# Editing a helical minibinder against sigma-24

A phenylalanine on a helix of the bacterial RNA polymerase subunit sigma-24 marks this site, which combines a hydrophobic patch with several basic side chains. The binder is a 64-residue miniprotein that presents two helices to it. Every structure and binding effect described here comes from computation, not from measurement.

Target sequence: MLAVLDGPTDLALVQRVLALDDRHAFTSLVRRHQSPLRAFALRLCAGDVARADDTAQEAFLLAYRHLGSWRREAPLRSWLLKLCYRAFLTEQRRAHRRHERLDDDDRGLRPAAPEPGAPPPDPTPRRDVLRALAELKPEERAALALCFQQGLTHDEAAAVLDVPLGTLKSHVARGKERLRALLTGYATEAA

Starting binder: SDDDDEDEERILISALFSLINAMEEEVREAEEGGGDEEEAEELMAWLSPALKEIIKMLKKLFDD

Predicted starting complex, target first:
């Protein structure tokens, strides 16, 4: 087995940060968790890399500031994913306010949001999937990513999103149905 | 066929996310490294058959 020789646990690293202000321990937490958080943020931000990187960075800044609030009731990774989602929602609200100011100021250089379900002719399969994912609601993308990309159970994903289990299941079901409709609709239009 | 379909759906959707993530990392590395646009296109063409197959299997599963 090529497991790295039992590097310190998340708990051990967190304890070193809290007790000793050990910034190397915090850097180790970032290195360990940045890949899954970036992947999640990228799904949240519908493939916008700059926004995803900013969202993941904000999540780690929040984690550093609030590390003592991790209650150990869930794995640290789940707590970090929760912070990532919260950072995303905060930036989404800020972006909405900027968009409103631009519309007031300088009119209509922004294209209208594309209408779901009537896409242009199929490009590459990658673009089809990314377009379908981008047309989902943010909570639907988050639920699918947590369950299928991050491998969380529905209960775990519901805790990350801070919603009732029934709501999480509804997000998953709606997200899958929208994905199905978008992928199948593209197929029926191809001759 | 009943429970197998739900397991197959989960596997295929998980694979979809894995392939999309891999392709996005490839694009990101090319952009950060000043990568060759032609090389990036060739890599996408290499990864695309796997993604096409996953999409084809999902479409078949959804239409049954």
């Amino acid at each position: 087995m090529l497991a790295v020789l039992d590097g310190p646990t998340d708990l051990a690293l967190v304890q070193r940060v809290l007790a000793l202000d050990d910034r190397h321990a915090f850097t180790s937490l970032v290195r360990r968790h940045q890949s899954p958080l970036r992947a999640f943020a990228l799904r949240l931000c519908a493939g916008d890399v700059a926004r995803a990187d900013d969202t993941a960075q904000e999540a780690f800044l929040l984690a550093y500031r609030h590390l003592g609030s991790w209650r150990r009731e869930a794995p640290l990774r789940s707590w970090l994913l929760k912070l990532c989602y919260r950072a995303f929602l905060t930036e989404q609200r800020r972006a909405h306010r900027r968009h409103e100011r631009l519309d007031d100021d300088d009119r209509g250089l922004r294209p209208a949001a594309p209408e779901p379900g009537a896409p242009p002719p199929d490009p590459t399969p990658r673009r089809d999937v990314l377009r379908a994912l981008a047309e989902l609601k943010p909570e639907e993308r988050a639920a699918l990513a947590l369950c299928f990309q991050q491998g969380l159970t529905h209960d775990e994903a519901a805790a990350v999103l801070d919603v009732p289990l029934g709501t999480l299941k509804s997000h998953v079901a709606r997200g899958k149905e929208r994905l199905r409709a978008l992928l199948t609709g593209y197929a029926t239009e191809a001759a | 066929s009943d429970d197998d379909d739900e397991d197959e759906e989960r596997i295929l959707i998980s694979a979809l996310f894995s392939l999309i993530n891999a392709m996005e990392e490839e694009v990101r590395e090319a952009e950060e490294g000043g990568g060759d646009e032609e090389e990036a296109e060739e890599l996408m063409a290499w990864l695309s058959p796997a993604l096409k197959e996953i999409i084809k299997m999902l479409k078949k599963l959804f239409d049954d």

In the starting model, binder helix 1 lays R10, I13 and F17 against that phenylalanine, target F148, and forms salt bridges through E9, E24 and R28. Helix 2 runs past target P125 and R126 and reaches L183 and R180. Each mutant is compared with the parent, meaning the best design up to that point.

## R28L and F62W

Together, R28L and F62W are predicted to strengthen binding greatly. Binder R28, on helix 1, forms a salt bridge with target D53 but also sits near the like charge of R38. Leucine gives up both and rests against target R38 and V49, while binder E32 picks up a salt bridge with R38. On helix 2, W62 keeps the phenylalanine's backbone hydrogen bond and packing with target R180, and its larger ring also reaches L183. Binder S14 loses its hydrogen bond to the backbone of target F148.

Relief of repulsion and added nonpolar contact are both plausible causes, and their shares cannot be separated. Both edits are carried forward into the new parent.

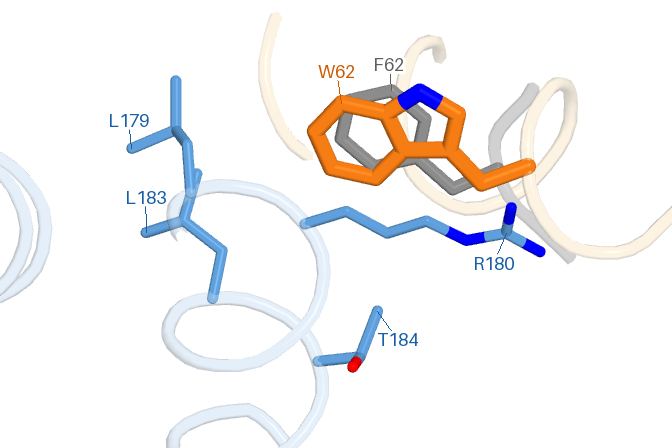
F62W beside target L179, R180, L183 and T184, with the old side chain in gray, the new one in orange and the target's residues in blue. Dashes in these pictures mark polar contacts in a single prediction; a bond that most other predictions lack is treated as absent in the text.

## R10Y and L28E

Predicted affinity is lower with R10Y and L28E. Binder Y10 lies against target F148, as the arginine does. E28 still touches target V49 and forms a salt bridge with R38, but binder E32 loses its own bridge to that arginine. One ion pair thus replaces another, and a carboxylate now sits beside a valine, which may suit it less than leucine does. The parent is retained.

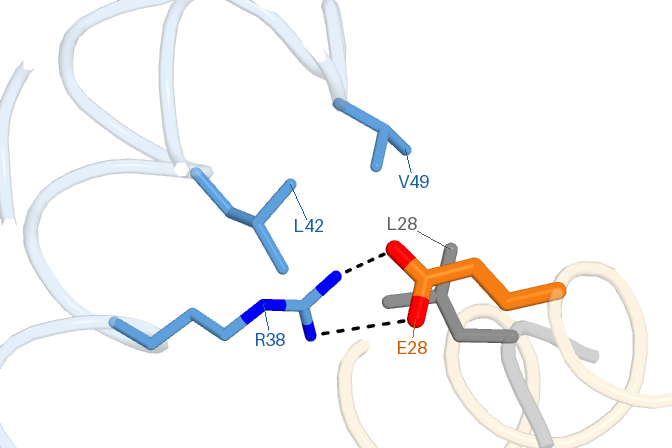
L28E with target R38, L42 and V49.

## S14D and I55V

The S14D and I55V mutant is predicted to bind more weakly. On helix 1, aspartate makes fuller contact with target F148 than the serine, which only grazes it. On helix 2, I55 covers target P125 and V129, whereas the shorter valine merely brushes V129 and L183. New contacts elsewhere, including a hydrogen bond from binder N21 to target Q149, do not make up the difference. Thinner packing or a charge against an aromatic ring could be responsible, and neither edit is kept.

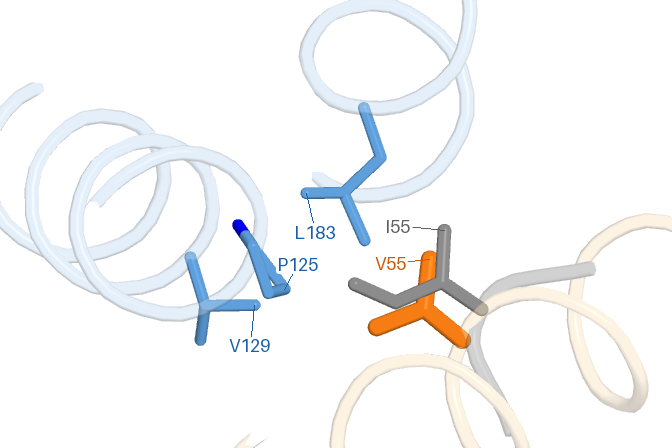
I55V with target P125, V129 and L183.

## I13A and E24P

With I13A and E24P, predicted binding is sharply reduced. In the parent, binder I13 fits against target F148 and K176, and binder E24 pairs with target R43. The mutant has no reliable modelled pose, so its contacts are unknown. Alanine would remove most of a hydrophobic side chain, while proline would remove the charge and probably distort helix 1.

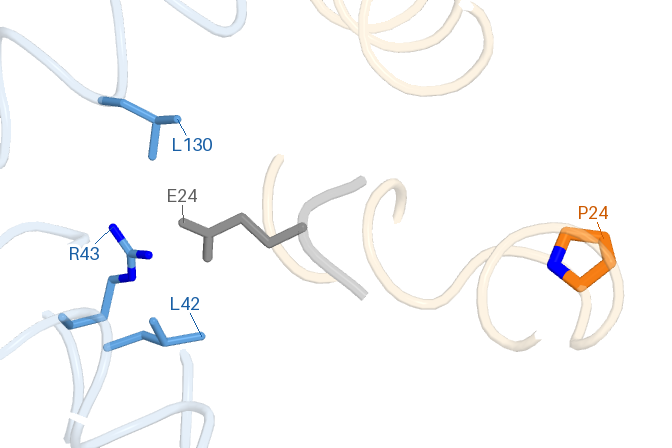
E24P near target L42, R43 and L130, with the mutant overlaid on the parent's pose.

## L51Y and K52W

L51Y and K52W, neighbours on helix 2, are predicted to weaken binding substantially. Binder L51 contacts target P125 and R126, while tyrosine shifts to P125 and V129. Binder K52 leans on target P125, but tryptophan only skims P125 and D128. Despite some gains elsewhere, binder F17 loses target A145, I20 loses L130 and I55 loses P125. These scattered losses suggest that the bulky rings disturb the seating of both helices, and the parent stands.

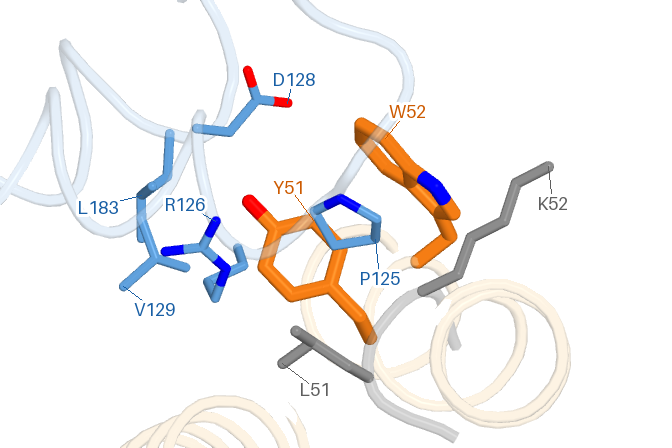
L51Y and K52W with target P125, R126, D128, V129 and L183.

## E9K and E24H

Predicted affinity is far lower for E9K with E24H. The two binder glutamates, both on helix 1, form salt bridges with target K176 and R43, respectively. Lysine would bring a positive charge up to K176, and histidine offers R43 no negative charge. The mutant cannot be placed with confidence, so lost charge pairing remains an inference from the parent.

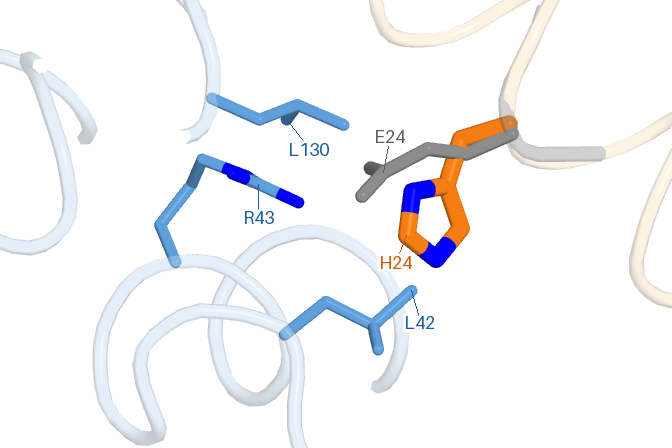
E24H near target L42, R43 and L130, shown by superposing the mutant on the parent's pose.

## E9Q and I20W

Combining E9Q with I20W makes predicted binding much weaker, and no dependable pose emerges. Glutamine keeps the length of binder E9 but lacks the charge that pairs with target K176. Binder I20 nestles among target R126, V129 and L130, where a tryptophan may simply be too large. Either edit could account for the loss.

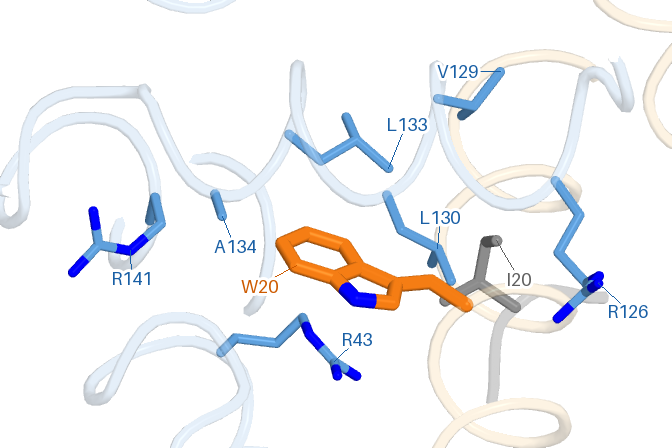
I20W with target R43, R126, V129, L130, L133, A134 and R141.

## F17I and K59Y

F17I and K59Y are predicted to weaken binding severely. Binder F17, midway along helix 1, occupies a pocket lined by target R43, L133, L144, A145, F148 and Q149. Binder K59, on helix 2, touches target T184. The mutant's placement is too uncertain to yield contacts, but isoleucine, although hydrophobic, is shorter and branched and probably cannot fill the space taken by a flat ring. The tyrosine may also contribute.

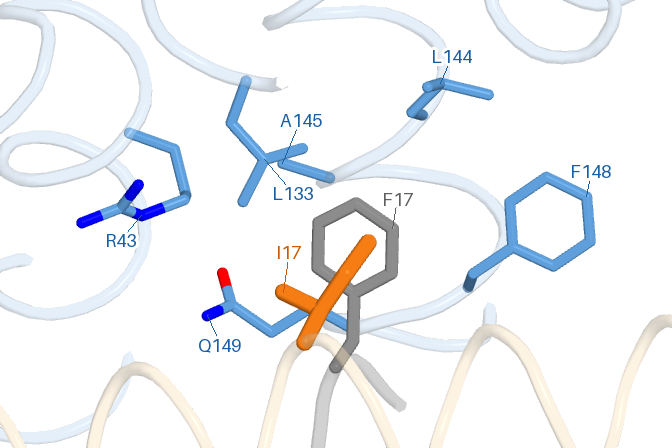
F17I with target R43, L133, L144, A145, F148 and Q149.

## L16I and F17A

Predicted binding is greatly reduced by L16I and F17A, with no trustworthy model of the complex. In the parent, binder L16 rests on target V129, next to the F17 pocket. Isoleucine keeps the leucine's volume but changes its shape, while alanine would leave the pocket largely empty. That cavity is the likelier cause, although the pair does not isolate it.

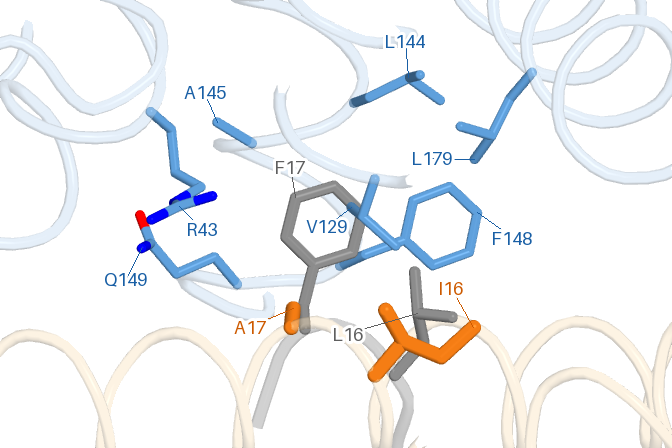
F17A and L16I with target R43, V129, L144, A145, F148, Q149 and L179.

## E9T and E32R

For E9T with E32R, predicted affinity is lower. Threonine loses the salt bridge of binder E9 and hardly reaches target K176. Binder E32 pairs with target R38, though it also lies near the like charge of D53, and arginine in its place finds no lasting contact. Binder E6 and E25 take over the bridges to K176 and R38. These substitutes apparently serve less well than the original pairs, and the parent is kept.

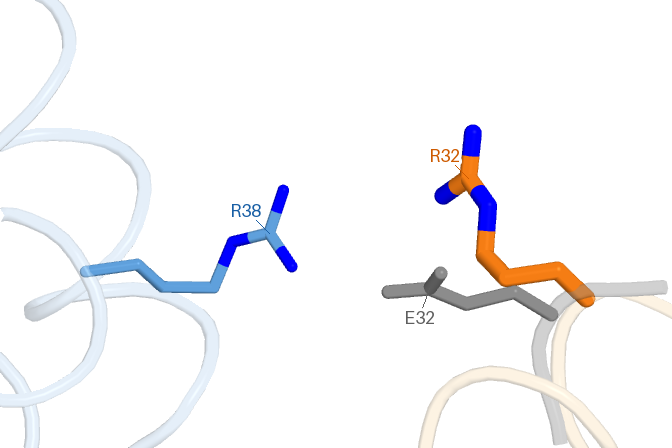
E32R with target R38.

## I13V and L51K

The pairing of I13V and L51K gives much weaker predicted binding and leaves the pose unresolved. Valine trims a carbon from the binder side chain that meets target F148 and K176. Lysine puts a positive charge where binder L51 lies against target P125 and R126. Repulsion from that arginine is a reasonable suspect, but the smaller side chain at 13 may matter too.

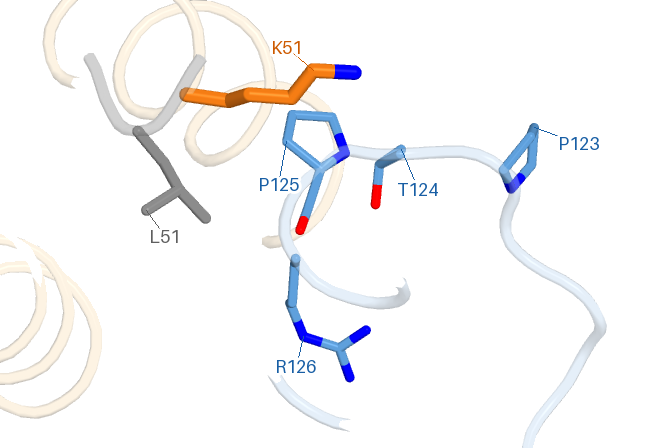
L51K near target P123, T124, P125 and R126, with the mutant placed in the parent's pose.

## E8R and E26T

E8R and E26T are predicted to strengthen binding. Both positions lie on binder helix 1, and neither holds a persistent contact with the target before or after editing, so the contacts do not explain the gain. The edits make a very acidic binder less negative, which might affect its own stability or its long-range electrostatics, but this is speculation. Both are carried forward, and this mutant becomes the parent.

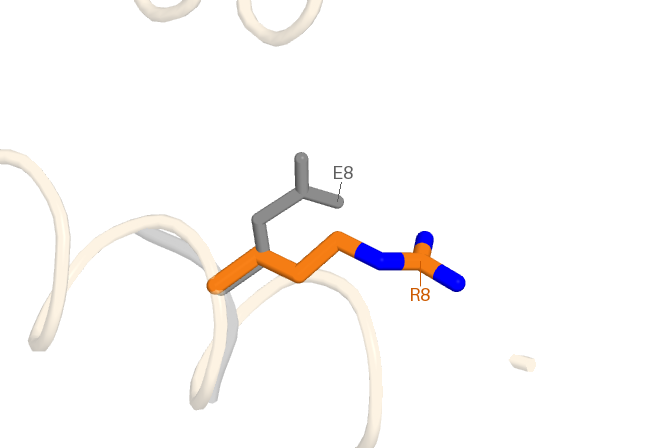
E8R, with no target residue near enough to be drawn.

## M23Q and E24D

Predicted binding is essentially unchanged by M23Q and E24D. Glutamine lies against target R126, as binder M23 does. Aspartate retains the salt bridge of binder E24 with target R43, adds one with R126 and touches L42, while binder I20 loses contact with target L130. Unlike proline and histidine, aspartate preserves the negative charge, which fits a preference for an acid here. With no clear gain, the parent stays.

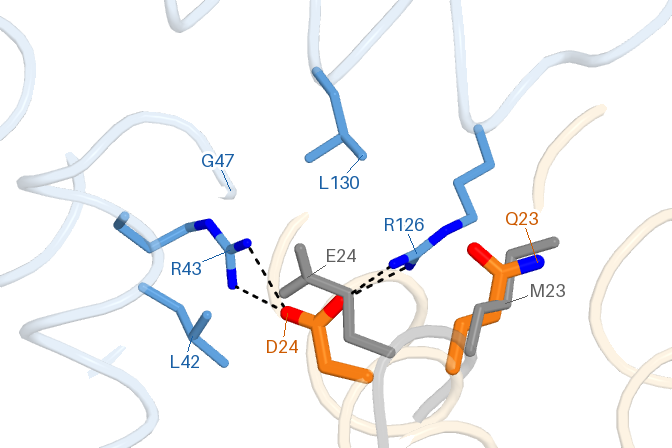
E24D and M23Q with target L42, R43, G47, R126 and L130.

## R10D and K59R

R10D and K59R leave predicted affinity about where it is. Binder D10 keeps the arginine's contact with target F148 and adds a salt bridge to K176. Binder R59 trades the lysine's contact with target T184 for a hydrogen bond to the backbone of L183 and contact with A187. Both positions may be tolerant, or the effects may cancel. The extra polar interactions bring no evident benefit, and the edits are not adopted.

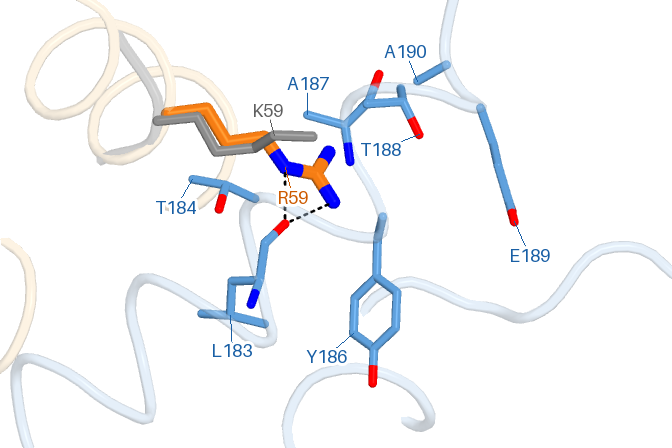
K59R with target L183, T184, Y186, A187, T188, E189 and A190.

## F17Q and W62M

With F17Q and W62M, predicted binding is far weaker and no convincing pose is found. Glutamine would put a polar amide into the largely nonpolar pocket of binder F17, and methionine removes the broad ring that binder W62 sets against target R180 and L183. Isoleucine, alanine and glutamine at 17 all accompany large losses. Each comes with a second edit, but the pattern suggests that the phenylalanine matters.

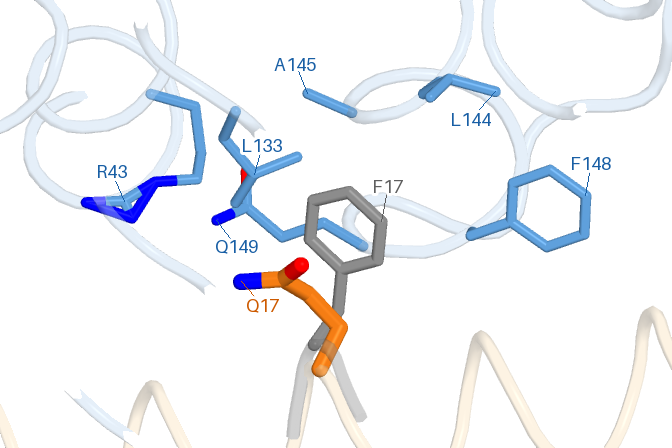
F17Q among target R43, L133, L144, A145, F148 and Q149, with the mutant laid over the parent's pose.

## E9D and L16T

E9D and L16T are predicted to weaken binding. Binder D9 keeps the salt bridge with target K176 but loses the packing that the longer glutamate provides. Binder T16 still touches target V129, with a smaller and more polar side chain than leucine. Binder I20 loses target L130 and I55 loses P125, while K59 and W62 gain L183 and L179, respectively. Charge alone may not be enough at position 9, though the threonine could equally explain the result. The parent is unchanged.

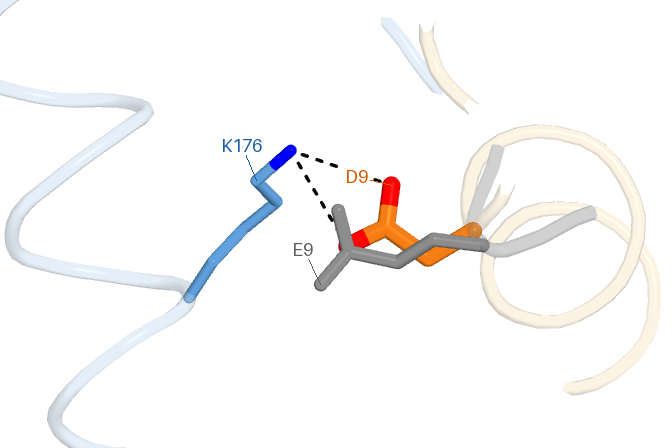
E9D with target K176.

## L28Q and L51E

Predicted affinity is much lower with L28Q and L51E. Glutamine hydrogen-bonds to target R38 but gives up the packing of binder L28 against R38 and V49, and binder E32 loses its bridge to R38. In the current parent, binder L51 spans target P125, R126 and V129. Glutamate touches only R126, without a salt bridge, and binder I20 loses that arginine. Both edits swap a leucine for a polar side chain, so lost hydrophobic contact is the probable cost. Neither is kept.

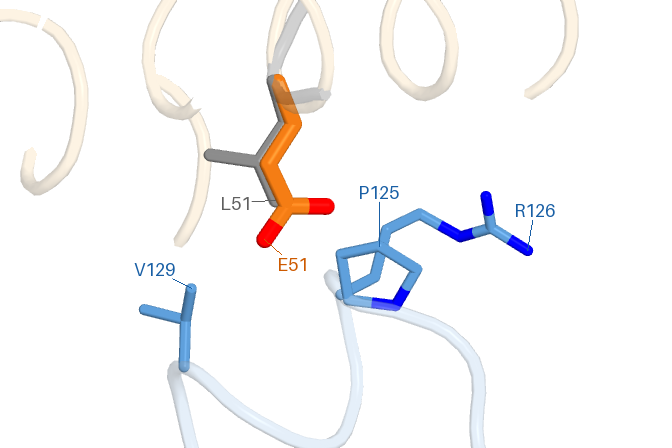
L51E with target P125, R126 and V129.

## The best design

The best design overall carries R28L, F62W, E8R and E26T. Its predicted binding is much stronger than that of the starting binder, and its interface is modelled with confidence.

Final binder: SDDDDEDRERILISALFSLINAMEETVLEAEEGGGDEEEAEELMAWLSPALKEIIKMLKKLWDD

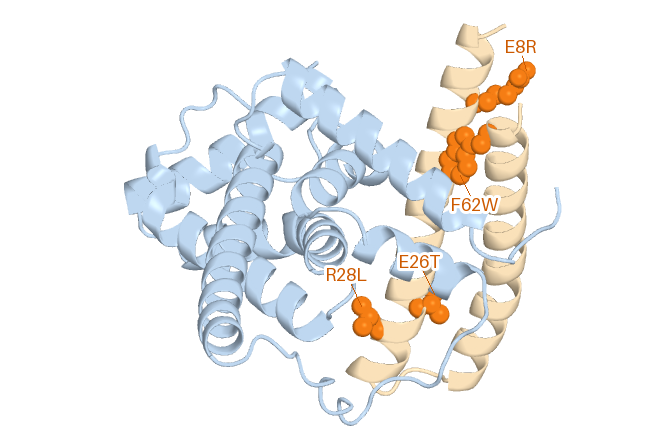
The whole final complex, with the target in pale blue, the binder in pale orange and the side chains that differ from the start as orange spheres.

## What the target wants

Because the edits come in pairs, preferences at single positions are inferences. The predictions favor a hydrophobic core built around binder F17, in the pocket beside target F148. Around it, they favor I13 against target F148 and K176, and L16, I20, L51 and I55 over the target surface from P125 to L130. Medium-sized aliphatic side chains appear to suit these positions. Toward the edges, the favored combination is leucine at binder 28, against target R38 and V49, with tryptophan at 62, against R180 and L183.

The predictions also favor acids facing the target's basic residues: glutamate at binder 9 for K176, glutamate or aspartate at 24 for R43, and glutamate at 32 for R38. Binder positions 10, 23 and 59 seem to allow some variation. R8 and T26 are favored together, for reasons the interface does not reveal.

The changes to avoid, by these predictions, are replacing F17, shrinking the aliphatic core, putting bulky rings at 20, 51 or 52, placing polar or charged groups at 28 or 51, and removing or reversing the paired negative charges. An added salt bridge or hydrogen bond is not in itself a sign of stronger predicted binding, especially when packing is lost with it.